# Antibody Fv variants against an Lrp/AsnC family regulator

The target was an Lrp/AsnC family transcriptional regulator from Paracoccaceae.

Target sequence: MTAVFVQFRCTPGKTYEVADAIYDREVVSELFSTSGEYDLIAKIYIPDGQDVGHYLSKALFDIPGIVRTLTTMTFKAF

Starting Fv, numbered sequentially along each chain: VH: QVQLVQSGAEVKKPGASVKVSCKASGVTLDKKFMNWVRQAPGQGLEWMGDISLYDGDTQYDKKFQGRVTMTRDTSISTAYMELSRLRSDDTAVYYCARSFYGIYSGWSIRVWGQGTTVTVSS VL: DIQMTQSPSFLSASVGDRVTITCRASQGIDRYVAWYQQKPEKAPKRLIYAASTLTSGVPSRFSGSGSGTEFTLTISSLQPEDFATYYCQQAYTRLTTFGQGTKLEIK

Co-folded model of the target and the binder:
Amino acid sequence: MTAVFVQFRCTPGKTYEVADAIYDREVVSELFSTSGEYDLIAKIYIPDGQDVGHYLSKALFDIPGIVRTLTTMTFKAF
Amino acid sequence: QVQLVQSGAEVKKPGASVKVSCKASGVTLDKKFMNWVRQAPGQGLEWMGDISLYDGDTQYDKKFQGRVTMTRDTSISTAYMELSRLRSDDTAVYYCARSFYGIYSGWSIRVWGQGTTVTVSS
Amino acid sequence: DIQMTQSPSFLSASVGDRVTITCRASQGIDRYVAWYQQKPEKAPKRLIYAASTLTSGVPSRFSGSGSGTEFTLTISSLQPEDFATYYCQQAYTRLTTFGQGTKLEIK
């Protein structure tokens, strides 16, 4: 499995509702609220052999209240 | 997606103990709780307690305090509920059910196991 | 402990009817109510959480409302598959509690 980080910008006033919906999808290992351009950051393990973009889109991106996302790929854990 | 698979039906004598297992599929998520809820024949849902899958912290309803023990084994993604000193009125279906605390949703229960029938009879 | 009282305990209605089930908490619990449907010999299924938010995949004929101490579940047009028992849950505290249930029969 490969870890990626996804940041979510949420509709104003919807951050906690979006966070609960993300948890309901059961693909997130950790989820935090954040300051700055985005409202949430999630750590997500991608199963080996999966297309990252397709996996995330299928799992998360239809949740109402997500305005935009930023996916950060990882290469090596220390 | 996530499935909770419980151990099979049990028949017990009064005074015995029963231990029900509940195996979860999927990646480990922090802040998740395994609840145990029972339902006697023709009756409503009765919450027994929960255990944190992260650190093993437990909370029991006072009705079961002293008779129930909830444990988990993170290496095999399995939670356990043991009920001791069984009585005939402990005859019920026992469900495991997963929850998380959400600021928006609170302690709502999202995923339920199939249930384990425990029959206590002489 | 926070007690949840459902009414009615038993309800008989026809296909197409509007059905309302009420749940009252013994203290204020903000929006923290969930509603469950349970069919015979099946595990419960969450219909609604946070008093009014529909779980993904639940038909839009189900709706929830209320805050504080009084909450309702409404089925706007009853279907044959809605024959079930319905439970409310206070999700305000970790020591959670369920209402006693409402058995819904289709005439």

All structures and effects on binding were computed rather than measured.

## Step 1. Heavy F100Y

With heavy F100Y in the sequence, predicted affinity was essentially unchanged. Heavy F100, in CDR-H3, lay against target Y23. Tyrosine kept that contact and added a hydrogen bond to the backbone of target D20, which may only have repaid the cost of removing water from the hydroxyl. The starting design remained the current lead.

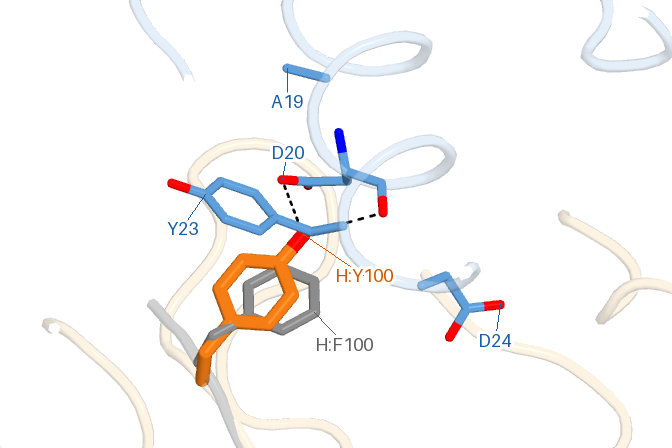
Heavy F100Y near target D20, Y23 and D24, with the old side chain in gray, the new one in orange and target residues in blue. Each close-up shows one of several predicted models, with close polar atoms joined by dashes; the text counts only contacts that most of the models share.

## Step 2. Heavy D30Y and I103Y

For the heavy D30Y and I103Y variant, binding was expected to be on par with the current lead's. Heavy position 30, in CDR-H1, only grazed the target with either side chain. In CDR-H3, tyrosine rested on target Y16 as isoleucine had. Although heavy T28 gained a contact with target S29, the larger rings apparently added little, and neither was kept.

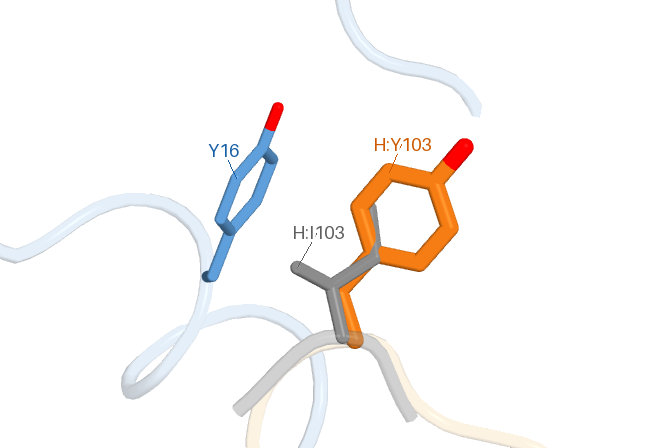
Heavy I103Y beside target Y16.

## Step 3. Heavy K32D and I103D

Modeling suggested that, upon heavy K32D and I103D, the binder lost much of its affinity. Heavy K32, in CDR-H1, had formed a salt bridge with target E26, while heavy I103 had covered target Y16. The variant could not be placed reliably. One aspartate plausibly repelled target E26 and the other removed a hydrophobic contact, but their effects were not separated. Both were discarded.

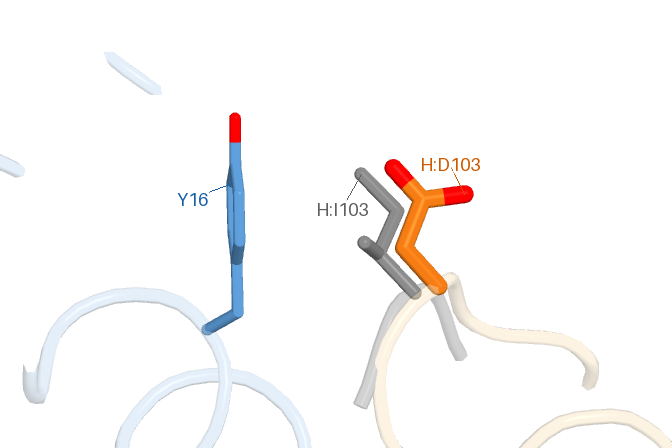
Heavy I103D beside target Y16, with the variant laid onto the current lead's pose.

## Step 4. Heavy R110S

Once heavy R110S was introduced, predicted affinity was higher. The CDR-H3 arginine had formed a salt bridge with target D24, whereas serine scarcely reached target D24 or E26. Elsewhere, heavy K32 gained a hydrogen bond to the backbone of target Y23, and heavy V111 met target E26. Removing a bulky side chain may have let these residues settle closer, outweighing the lost ion pair. This variant became the current lead.

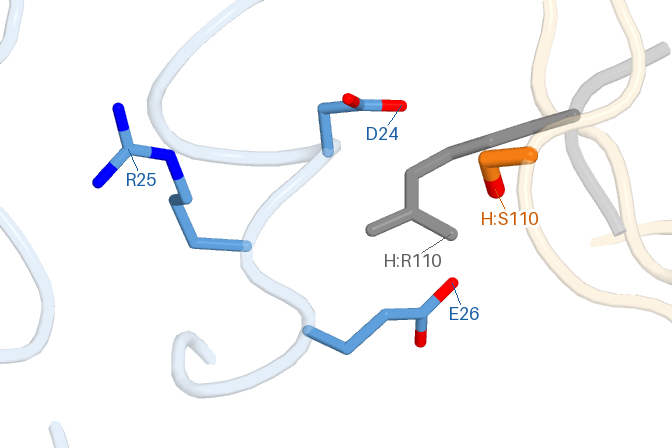
Heavy R110S near target D24, R25 and E26.

## Step 5. Heavy K32D and I103G

The variant with heavy K32D and I103G was expected to bind far more weakly than the current lead. Heavy K32 had engaged both target E26 and the backbone of target Y23, and no dependable bound arrangement emerged for the variant. Charge reversal beside target E26 was again a likely cause, although glycine also left no side chain to meet target Y16. Neither mutation was retained.

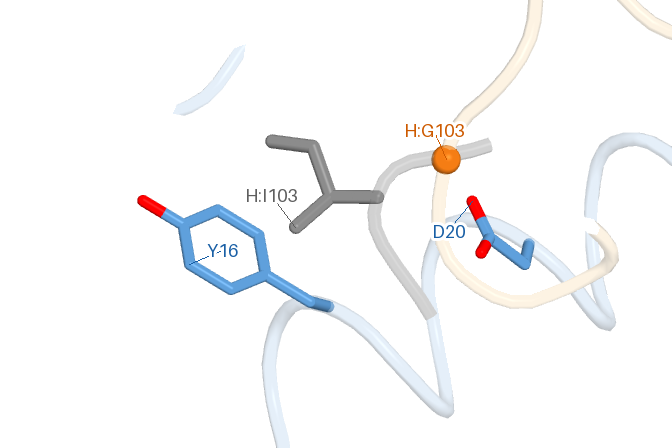
Heavy I103G near target Y16 and D20, superimposed on the current lead's pose.

## Step 6. Heavy K32H and light S56F

Modeling indicated that, with heavy K32H and light S56F, the binder roughly retained its affinity. Histidine, shorter than lysine and mostly neutral, gave up the salt bridge to target E26 and the hydrogen bond to target Y23. In CDR-L2, phenylalanine leaned on target R25, which serine had only brushed. Heavy K31 gained contact with target Y23, while heavy V27 and V111 parted from target M1 and E26, respectively. Gains and losses may have cancelled, and the current lead stood.

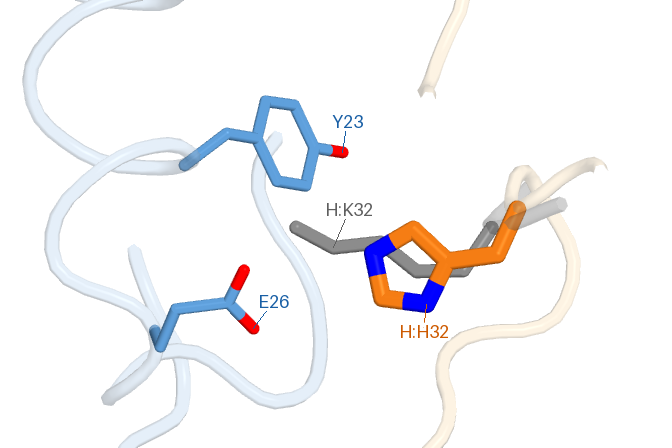
Heavy K32H near target Y23 and E26.

## Step 7. Heavy I103V and S105M

With heavy I103V and S105M in CDR-H3, predicted affinity rose. The smaller valine still touched target Y16 and gained a backbone hydrogen bond to target D20. Methionine lost serine's side-chain hydrogen bond to target D20 but kept the backbone one, and extended along the helix to target D24. Heavy K31 also met target Y23. Broader packing and a closer backbone fit probably helped, though neither mutation was tested alone. Both were carried forward.

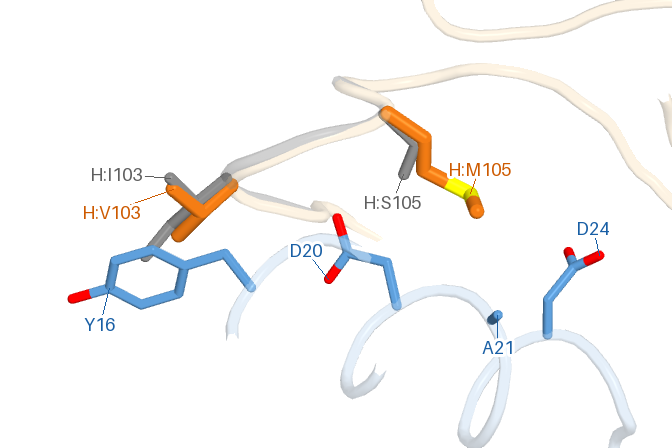
Heavy S105M and I103V near target Y16, D20, A21 and D24.

## Step 8. Heavy L29N and K31N

For the heavy L29N and K31N variant, binding was expected to be stronger than the current lead's. In CDR-H1, leucine had rested against target E26, V28 and S29. Its replacement hydrogen-bonded to target Y23 and the backbone of target V28 while lying against target Y23 and S29. At heavy position 31, packing against target Y23 gave way to a backbone hydrogen bond with it.

Heavy T28 also gained a bond to the backbone of target V28. Heavy D30 lost its backbone bond to target Y23 but no longer sat near the like charge of target E30. The loop appeared to have found a better polar match to this edge of the site, and the double mutant became the current lead.

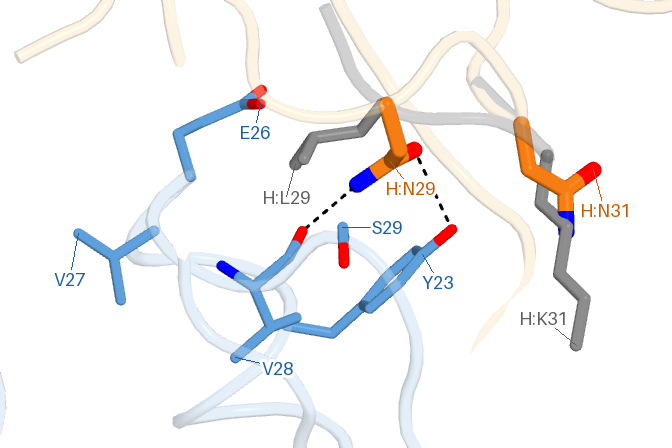
Heavy L29N and K31N near target Y23, E26, V28 and S29.

## Step 9. Heavy G26R and G102K

Upon heavy G26R and G102K, modeling pointed to a large loss of affinity. The glycines, in CDR-H1 and CDR-H3, had made only marginal contact with target E26 and D20, respectively. Positive charges might have seemed suited to those acids, but the variant's position on the target was uncertain. The loops may have needed glycine's small size or backbone freedom at one or both sites. The pair was dropped.

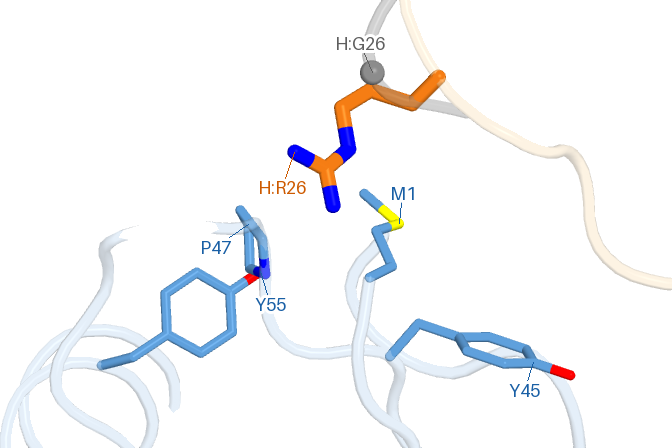
Heavy G26R near target M1, Y45, P47 and Y55, overlaid on the current lead's pose.

## Step 10. Heavy N31D and S110Y

Once heavy N31D and S110Y were present, predicted affinity was far lower. Aspartate replaced a backbone hydrogen bond to target Y23 with a side-chain bond and packing. Tyrosine pressed against target D24 and E26, which serine had hardly reached, and hydrogen-bonded to the latter. Heavy N29 lost contact with target S29. These contacts did not readily explain the result, although renewed bulk at heavy position 110 or negative charge near an acidic surface could have contributed. The current lead was kept.

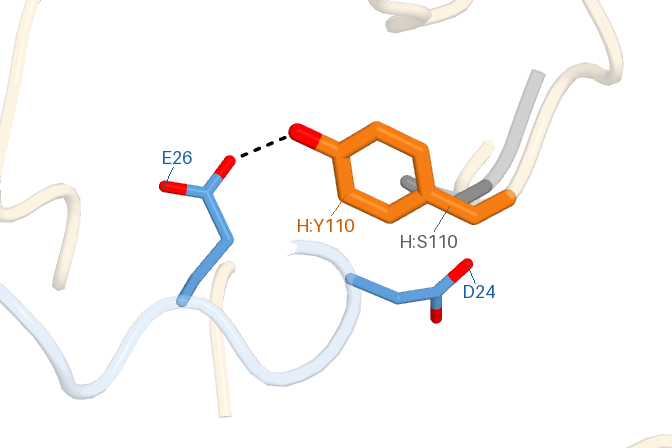
Heavy S110Y near target D24 and E26.

## Step 11. Heavy F100R and G102R

Binding of the heavy F100R and G102R variant was expected to be much weaker than the current lead's. Heavy F100 had spanned target D20, Y23 and D24, with heavy G102 at the fringe of target D20. No trustworthy complex was obtained. Two flexible, charged side chains presumably could not reproduce the fit of a flat ring and a compact glycine, even beside acidic residues. Neither was adopted.

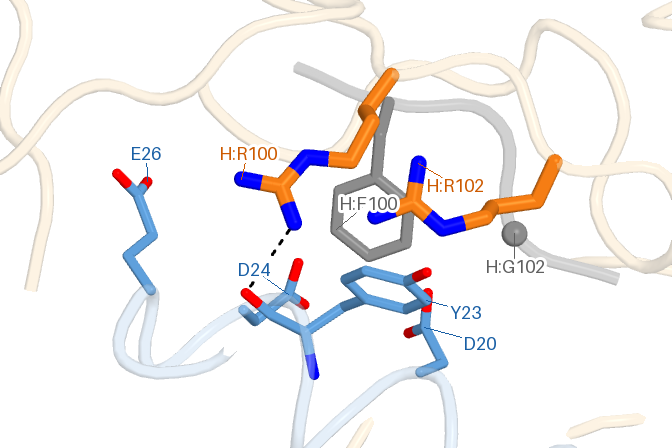
Heavy F100R and G102R near target D20, Y23, D24 and E26.

## Step 12. Heavy N29L and M105S

Modeling suggested that, upon the reversions heavy N29L and M105S, affinity fell sharply. Leucine could not make asparagine's hydrogen bonds to target Y23 and V28, and found no stable contact. Serine recovered its side-chain bond to target D20 but fell short of target D24. Heavy T28, K32 and V103 also lost hydrogen bonds, suggesting a loosening of both loops that new contacts from heavy N31 and V111 did not offset. The reversions were set aside.

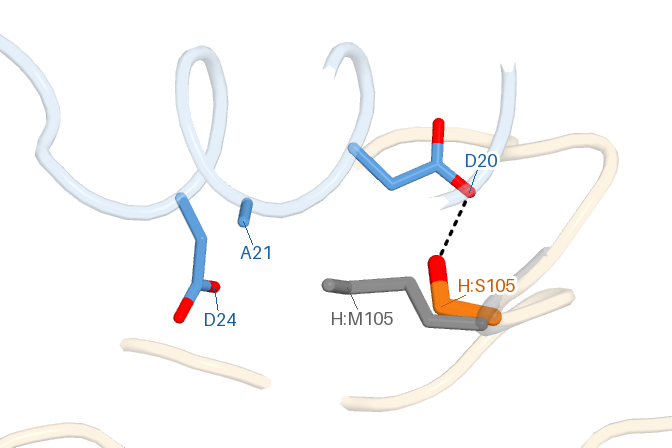
Heavy M105S near target D20, A21 and D24.

## Step 13. Heavy T28I and N29L

With heavy T28I and N29L in place, predicted affinity was lower. Threonine had hydrogen-bonded to the backbone of target E26 and V28 and touched target V27, whereas isoleucine made no lasting contact. Leucine lay against target E26, V28 and S29 without asparagine's hydrogen bonds. Light S56 also lost a bond to target D62. Nonpolar side chains seemed a poorer match for this stretch of target backbone, and the current lead was unchanged.

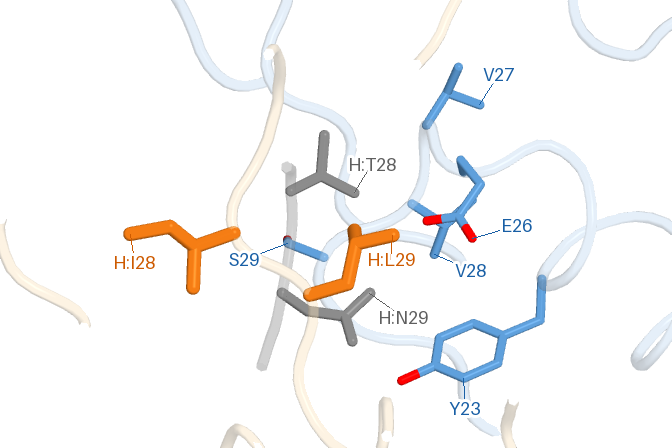
Heavy N29L and T28I near target Y23 and E26 through S29.

## Step 14. Heavy K32D and M105S

For heavy K32D with M105S, expected binding was far weaker than the current lead's. Lysine had engaged target Y23 and E26, and methionine had covered target D20 and D24. The variant's binding mode was unresolved, as in steps 3 and 5. That recurrence implicated repulsion between heavy D32 and target E26, although K32D was never examined alone. The variant was rejected.

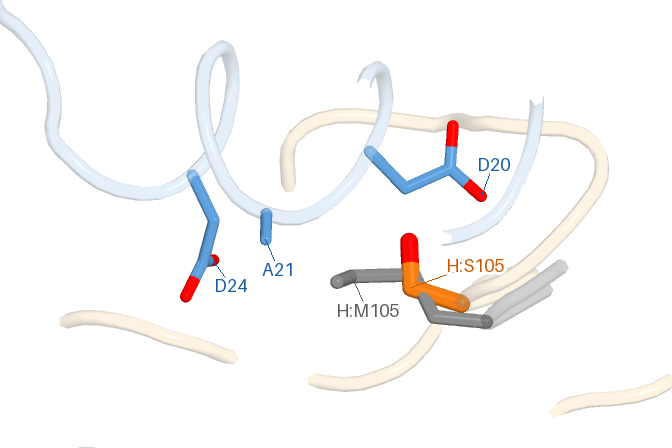
Heavy M105S near target D20, A21 and D24, with the variant laid onto the current lead's pose.

## Step 15. Heavy N31W

Modeling indicated that heavy N31W cost the binder much of its affinity. Asparagine had bonded through its backbone to target Y23, and the tryptophan variant had no reliable placement. Because lysine, asparagine and aspartate had all allowed a defined complex, the broad indole ring was probably too large for this spot. Asparagine was retained.

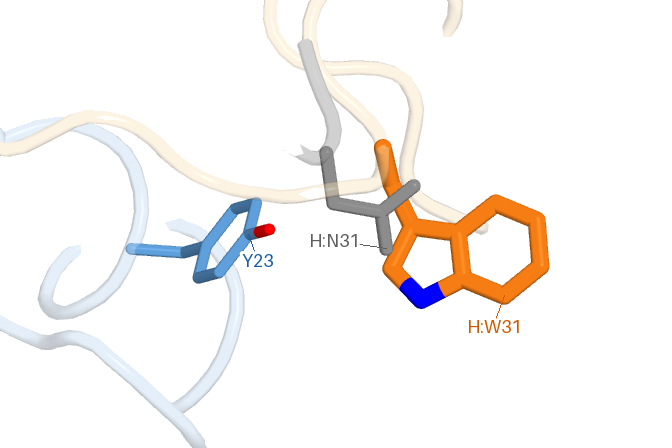
Heavy N31W beside target Y23, superimposed on the current lead's pose.

## Step 16. Heavy T28I and R98A

Once heavy T28I and R98A were introduced, predicted affinity was much lower. Heavy T28 had bonded to the backbone of target E26 and V28, and heavy R98, in CDR-H3, had formed a salt bridge with target E26. Neither new side chain could supply those interactions, and the complex could not be modeled with confidence. The drop exceeded that of step 13, which shared T28I, hinting that the arginine mattered. Neither mutation was kept.

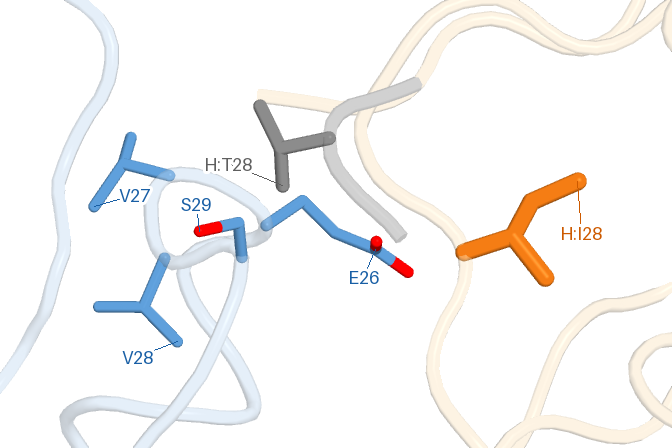
Heavy T28I near target E26, V27, V28 and S29, overlaid on the current lead's pose.

## Final design and target preferences

The best design was that of step 8, carrying heavy L29N, K31N, I103V, S105M and R110S. Its interface was modeled with confidence, and its predicted binding was far stronger than the starting design's.

Final Fv: VH: QVQLVQSGAEVKKPGASVKVSCKASGVTNDNKFMNWVRQAPGQGLEWMGDISLYDGDTQYDKKFQGRVTMTRDTSISTAYMELSRLRSDDTAVYYCARSFYGVYMGWSISVWGQGTTVTVSS VL: DIQMTQSPSFLSASVGDRVTITCRASQGIDRYVAWYQQKPEKAPKRLIYAASTLTSGVPSRFSGSGSGTEFTLTISSLQPEDFATYYCQQAYTRLTTFGQGTKLEIK

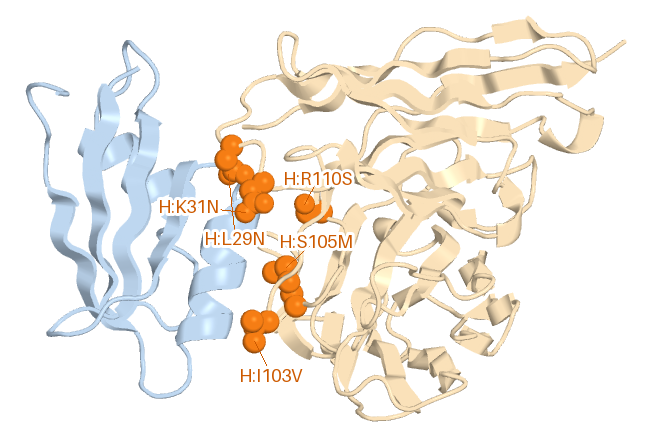
The final complex, with the target in pale blue, the binder in pale orange and side chains that differ from the start as orange spheres.

Along the target helix from Y16 to D24, the predictions favored aromatic and hydrophobic side chains at heavy F100, V103, Y104 and M105, with the last three also bonding through their backbones to target D20. Around target Y23 and the loop from E26 to S29, they favored compact, neutral hydrogen-bonding residues at heavy T28, N29 and N31. Positive charge was best placed where it paired directly with an acid: heavy K32 and R98 with target E26, and light R46 with target D24. Salt bridges were not always decisive, since heavy H32 was tolerated alongside light F56, and serine outranked arginine at heavy position 110.

The predictions argued against tryptophan at heavy position 31 and bulk at heavy position 110. On the evidence of paired mutations only, they also disfavored aspartate at heavy position 32, nonpolar side chains at heavy positions 28 and 29, loss of heavy R98, and long basic residues in place of heavy G26, F100 or G102.